Side-chain changes in a minibinder against SUMO

The target was the small ubiquitin-related modifier, SUMO: MSATGGGGDGQGEEKKPGDQSAHINLKVKGQDGNEVFFRIKQSTQLKKLMTAYCDRQSVDMNSIAFLFDGRRLRAEQTPEELEMEDGDEIDAMLHQTGGWA

The starting minibinder had this sequence: SPGEALARILRGMSPREKRKVRRYYEQFLAIVRQELGRLSREELELVERAFAQAYEFDPEDASPEEIRRLAKNVARSARRRRRRRRRRAQ

Everything said here about structures and binding comes from computed predictions, not from measurements.

We begin with I9->L + L70->F, which gave a poorer predicted binder than the start. Binder L70, in helix 4, had rested against target N25, while I9, in helix 1, made no lasting contact. The variant could not be placed reliably on the target, and neither mutation could be blamed alone. The start remained the parent sequence, meaning the best design so far.

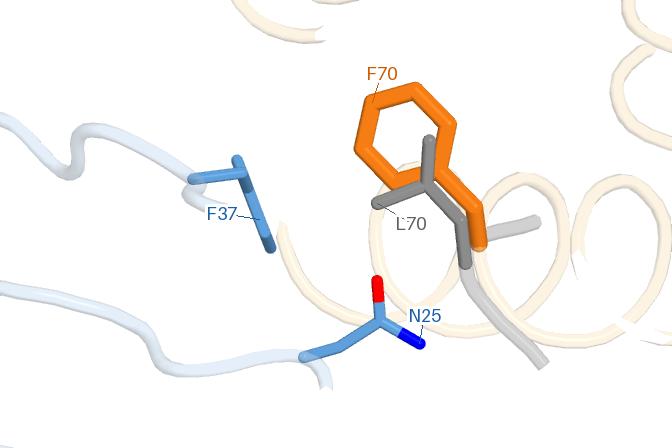
L70->F near target N25 and F37, with the old side chain gray, the new one orange and the target residues blue. Each close-up shows one of several predicted models, with close polar atoms joined by dashes; the discussion ignores those that don't recur across predictions.

With S77->R, predicted affinity decreased. This helix 4 serine had hydrogen-bonded to target E35. Arginine might seem a natural partner for a glutamate, but no dependable binding arrangement emerged, perhaps because the longer side chain lacked room. The serine stayed.

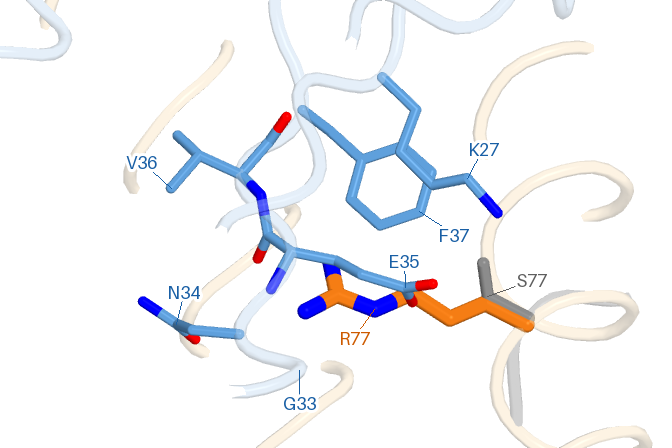
S77->R, laid onto the earlier design's pose, near target K27, E35 and F37.

The next step, A62->M, made predicted affinity much higher. In the binder's loop, alanine had only grazed target R39, whereas methionine packed against it. Arginine has a hydrocarbon stem beneath its charged tip, and a long, flexible nonpolar side chain probably covered it better. M62 entered the parent sequence.

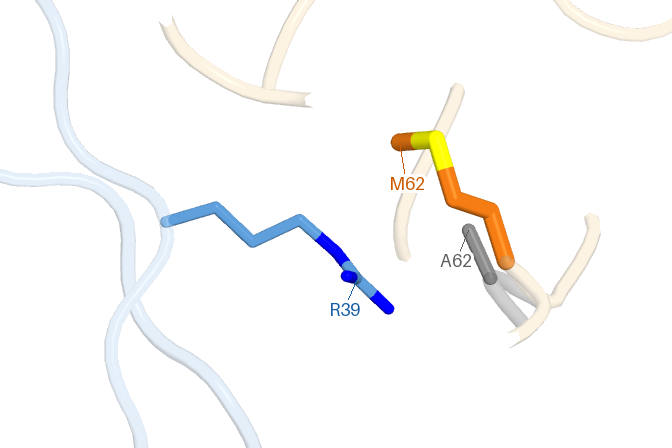
A62->M beside target R39.

Next door, D61->Y was computed to be strongly unfavorable. Both residues hydrogen-bonded to target R39 through their backbone, so the contacts did not explain the result. Aspartate may have helped to shape the loop, and it was retained.

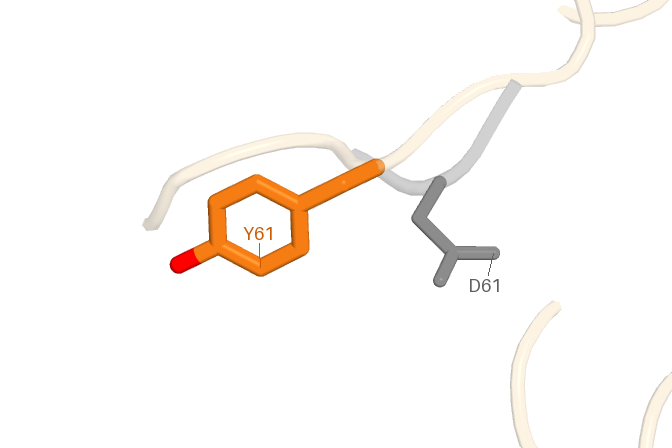
D61->Y, with no target residue near enough to be drawn.

E60->Y produced a far poorer predicted binder and was dropped. The binder's loop kept its backbone hydrogen bond to target R39, but lost the glutamate's salt bridge with target K41 and its contact with target H23. Uncharged tyrosine presumably could not replace the charge pairing.

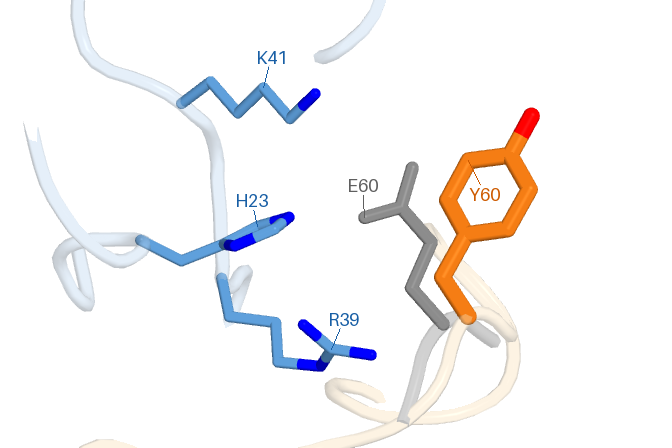
E60->Y with target H23, R39 and K41.

In helix 3, L46->F was predicted to be beneficial. Leucine had made no consistent contact, while phenylalanine reached target F37. Packing between the aromatic side chains apparently outweighed the loss of a salt bridge between binder R81 and target E35. The parent sequence now carried F46 and M62.

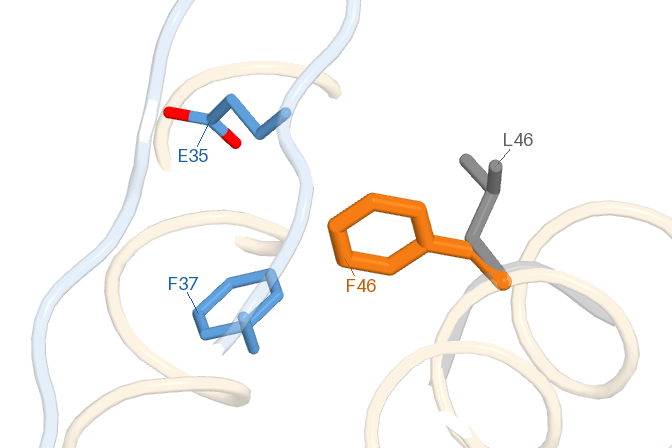
L46->F near target E35 and F37.

Back in the loop, D58->N lowered predicted affinity. Aspartate had touched and hydrogen-bonded to target H23, with its backbone bonded to target R39. Asparagine kept those bonds, shifted its packing to R39 and added a bond to that residue's backbone, while binder E60 gained one to H23. The additions did not compensate, possibly because a negative charge better suited the nearby target R39 and K41.

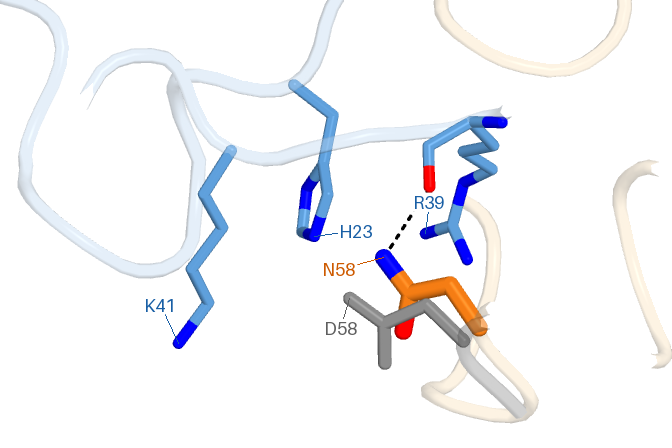
D58->N among target H23, R39 and K41.

At the same position, D58->P was predicted to be highly deleterious. Proline lay against target H23 and R39 but could not make the side-chain hydrogen bond to H23. Although binder A54 and F57 gained backbone bonds to R39, binder D61 lost its own, E60 lost its salt bridge with target K41, and F57 lost touch with target I40. The rigid ring probably distorted the loop, and D58 stayed.

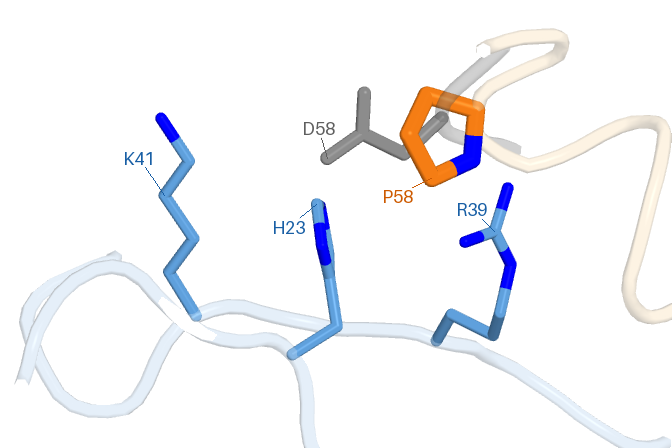
D58->P among target H23, R39 and K41.

Predicted affinity decreased sharply with F57->Y. This helix 3 phenylalanine sat in a pocket formed by target F38, R39, I40, K48, L49 and A52, between a strand and a helix. Tyrosine kept those neighbors and even hydrogen-bonded to the L49 backbone. Burying a hydroxyl takes space and strips it of water, which may have cost more than the bond repaid. F57 was kept.

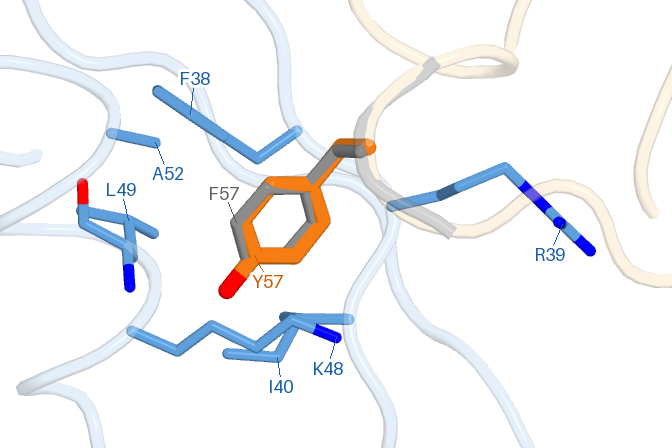
F57->Y surrounded by target F38, R39, I40, K48, L49 and A52.

A50->L, also in helix 3, was computed to be very unfavorable. Either side chain touched target F37, but with leucine, binder F46 lost contact with that ring and binder Q53 lost its hydrogen bond to the F37 backbone. The small alanine, which stayed, seemed to let its neighbors approach the target strand.

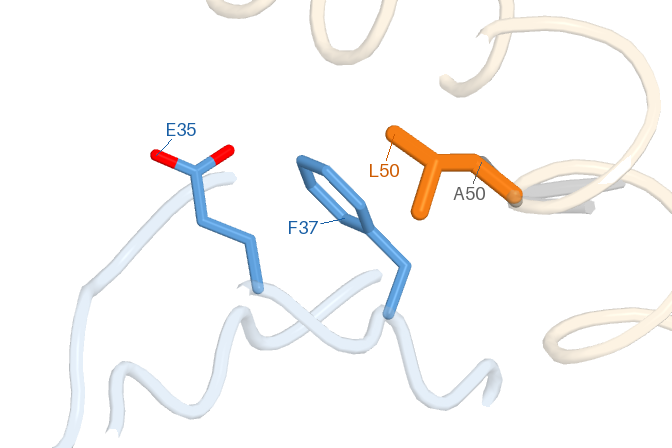
A50->L near target E35 and F37.

The mutation E66->M left predicted affinity much lower and was set aside. From helix 4, the glutamate had formed a hydrogen bond with target H23 and a salt bridge with target R39. Methionine offered neither kind of chemistry, which may be why the variant found no reliable position on the target.

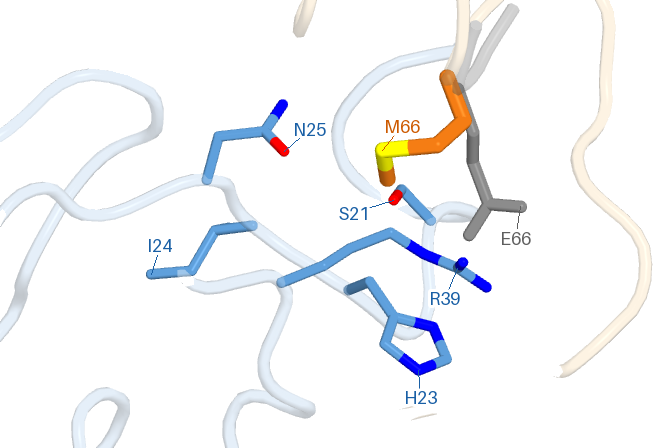
E66->M near target H23, N25 and R39.

Further along helix 4, R80->K was predicted to be neutral, so the parent sequence was unchanged. Arginine had formed salt bridges with target E35 and E89 while lying near the positive target K27. Lysine lost those bridges and sat near target K29 instead. In this patch of mixed charge, the bridges appeared to add little overall.

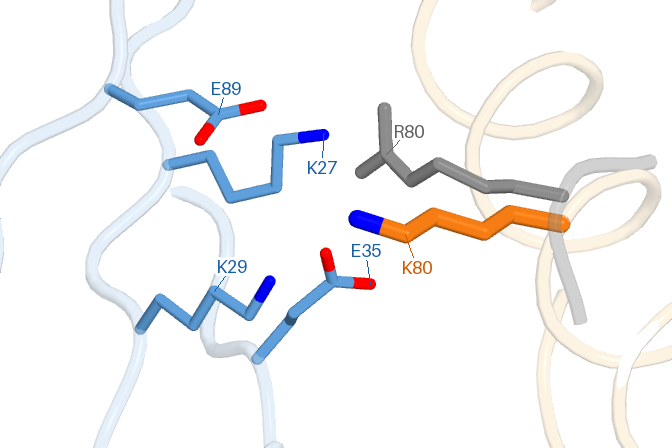
R80->K with target K27, K29, E35 and E89.

F46->H made a much poorer predicted binder. Histidine gave up the packing against target F37 and only brushed target E35. Since leucine had also failed to engage F37, the position seemed to need the reach of a large nonpolar ring, and phenylalanine remained.

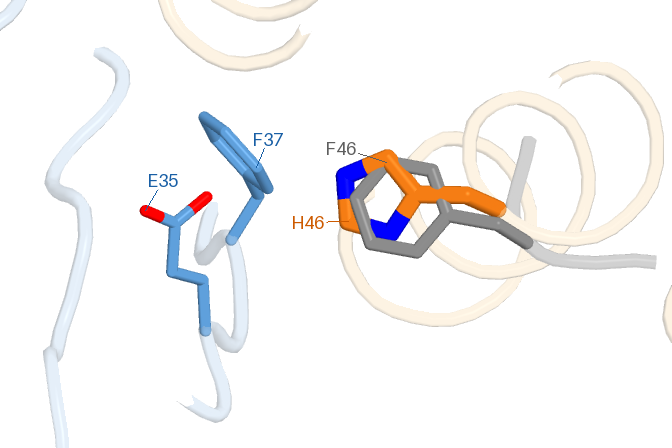
F46->H near target E35 and F37.

For N73->F + R80->E, predicted affinity increased. Binder N73 had hydrogen-bonded to target D86, whereas phenylalanine spread across target N25, L26, K27, F37 and G87. Binder E80 formed a salt bridge with target K27, although the arginine's former partners, target E35 and E89, now faced a like charge. Binder S77 also came against F37. The broader packing was a plausible cause, but this step could not separate the mutations. Both joined the parent sequence.

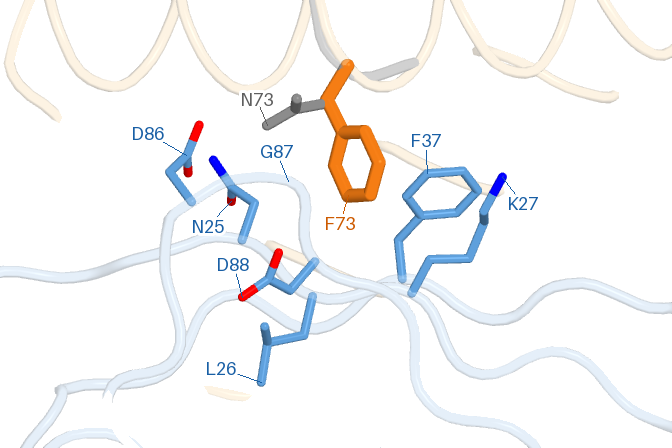
N73->F with target N25, L26, K27, F37, D86 and G87.

V74->M was predicted to be deleterious and was not kept. Both side chains reached from helix 4 to target F37, but with methionine, binder S77 lost its contact with that ring. As at binder position 50, extra bulk may have held a neighbor away.

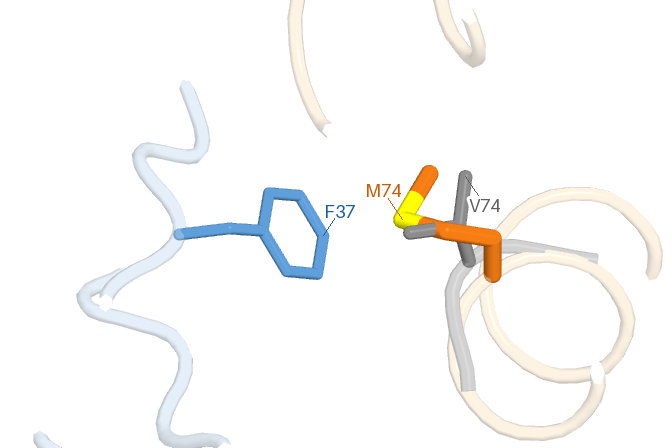
V74->M beside target F37.

After E80->L, predicted affinity was about the same, and E80 stayed. Leucine made no persistent target contact, giving up both the attraction to target K27 and the closeness to the negative target E35 and E89. Those effects may have roughly cancelled, which suggested that binder F73 had supplied most of the earlier pair's gain.

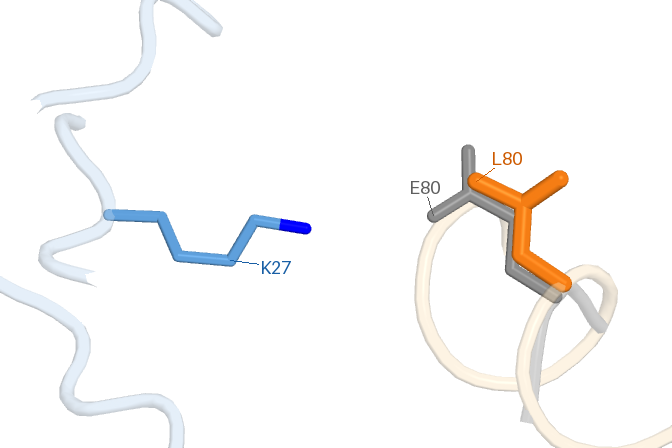
E80->L beside target K27.

In the loop, E60->D was computed to be neutral and was not adopted. The shorter acid no longer touched target H23, but it preserved the salt bridge with target K41 and the backbone bond to target R39. Set beside the tyrosine result, this implied that charge mattered more here than length.

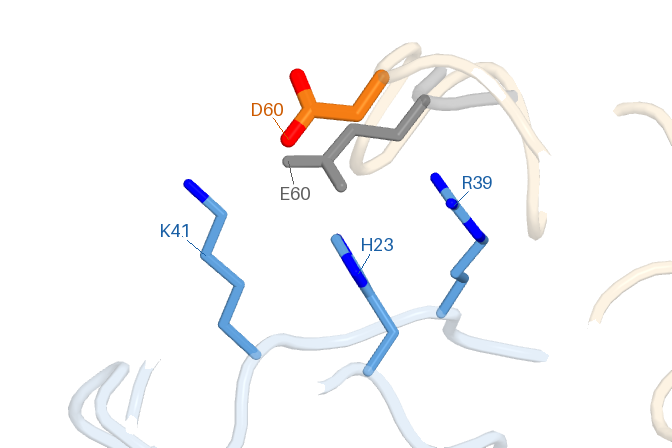
E60->D with target H23, R39 and K41.

F73->W + R76->Y gave lower predicted affinity. Tryptophan still touched target K27, F37 and G87 and reached E89, but left N25 and L26. Tyrosine lost the arginine's hydrogen bond to the target G87 backbone, and binder E80 parted from target K27. Either a poorer ring fit or the missing bonds could have been responsible, and neither mutation was carried forward.

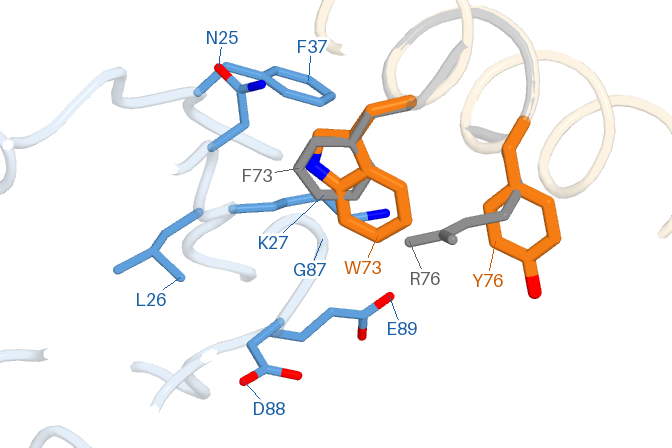
F73->W + R76->Y near target N25, L26, K27, F37, G87 and E89.

L70->H left predicted affinity essentially unchanged. Histidine lay against target N25, as leucine had, and added a hydrogen bond to it, while binder E66 lost its hydrogen bond to target H23. The gain and loss may have balanced, and the parent sequence kept L70.

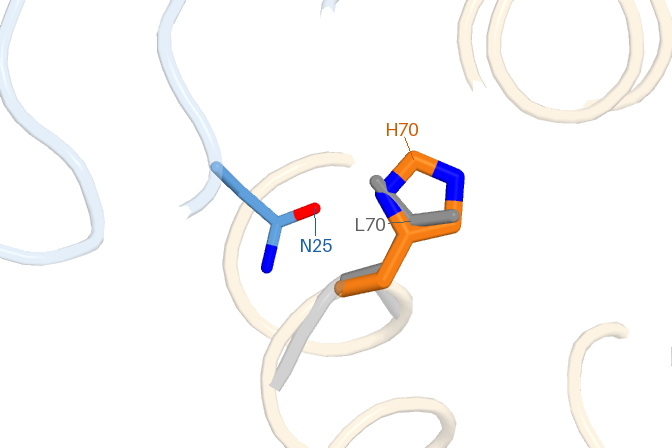
L70->H beside target N25, with the old binder laid onto the new pose.

The best design overall, a far better predicted binder than the start, carried L46->F + A62->M + N73->F + R80->E: SPGEALARILRGMSPREKRKVRRYYEQFLAIVRQELGRLSREELEFVERAFAQAYEFDPEDMSPEEIRRLAKFVARSARERRRRRRRRAQ

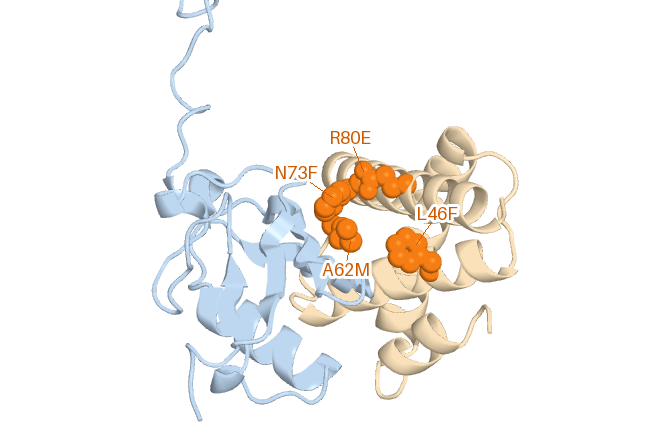
The whole final complex, with the target pale blue, the binder pale orange and the side chains that differ from the start as orange spheres.

So what did this target want from a binder? The predictions favored well-fitted nonpolar side chains: phenylalanine at binder position 57 in the pocket between strand and helix, phenylalanines at 46 and 73 around target F37, and methionine at 62 along target R39. Close to F37, they preferred the compact binder residues A50, V74 and S77.

Around target H23, R39 and K41, the predictions favored acids at binder positions 58, 60, 61 and 66, with either acid serving at 60. Position 80 was tolerant, and 70 accepted histidine. The changes to avoid were removing those acids, putting proline at 58, adding a hydroxyl in the pocket, and enlarging the small side chains that already lay close to target F37.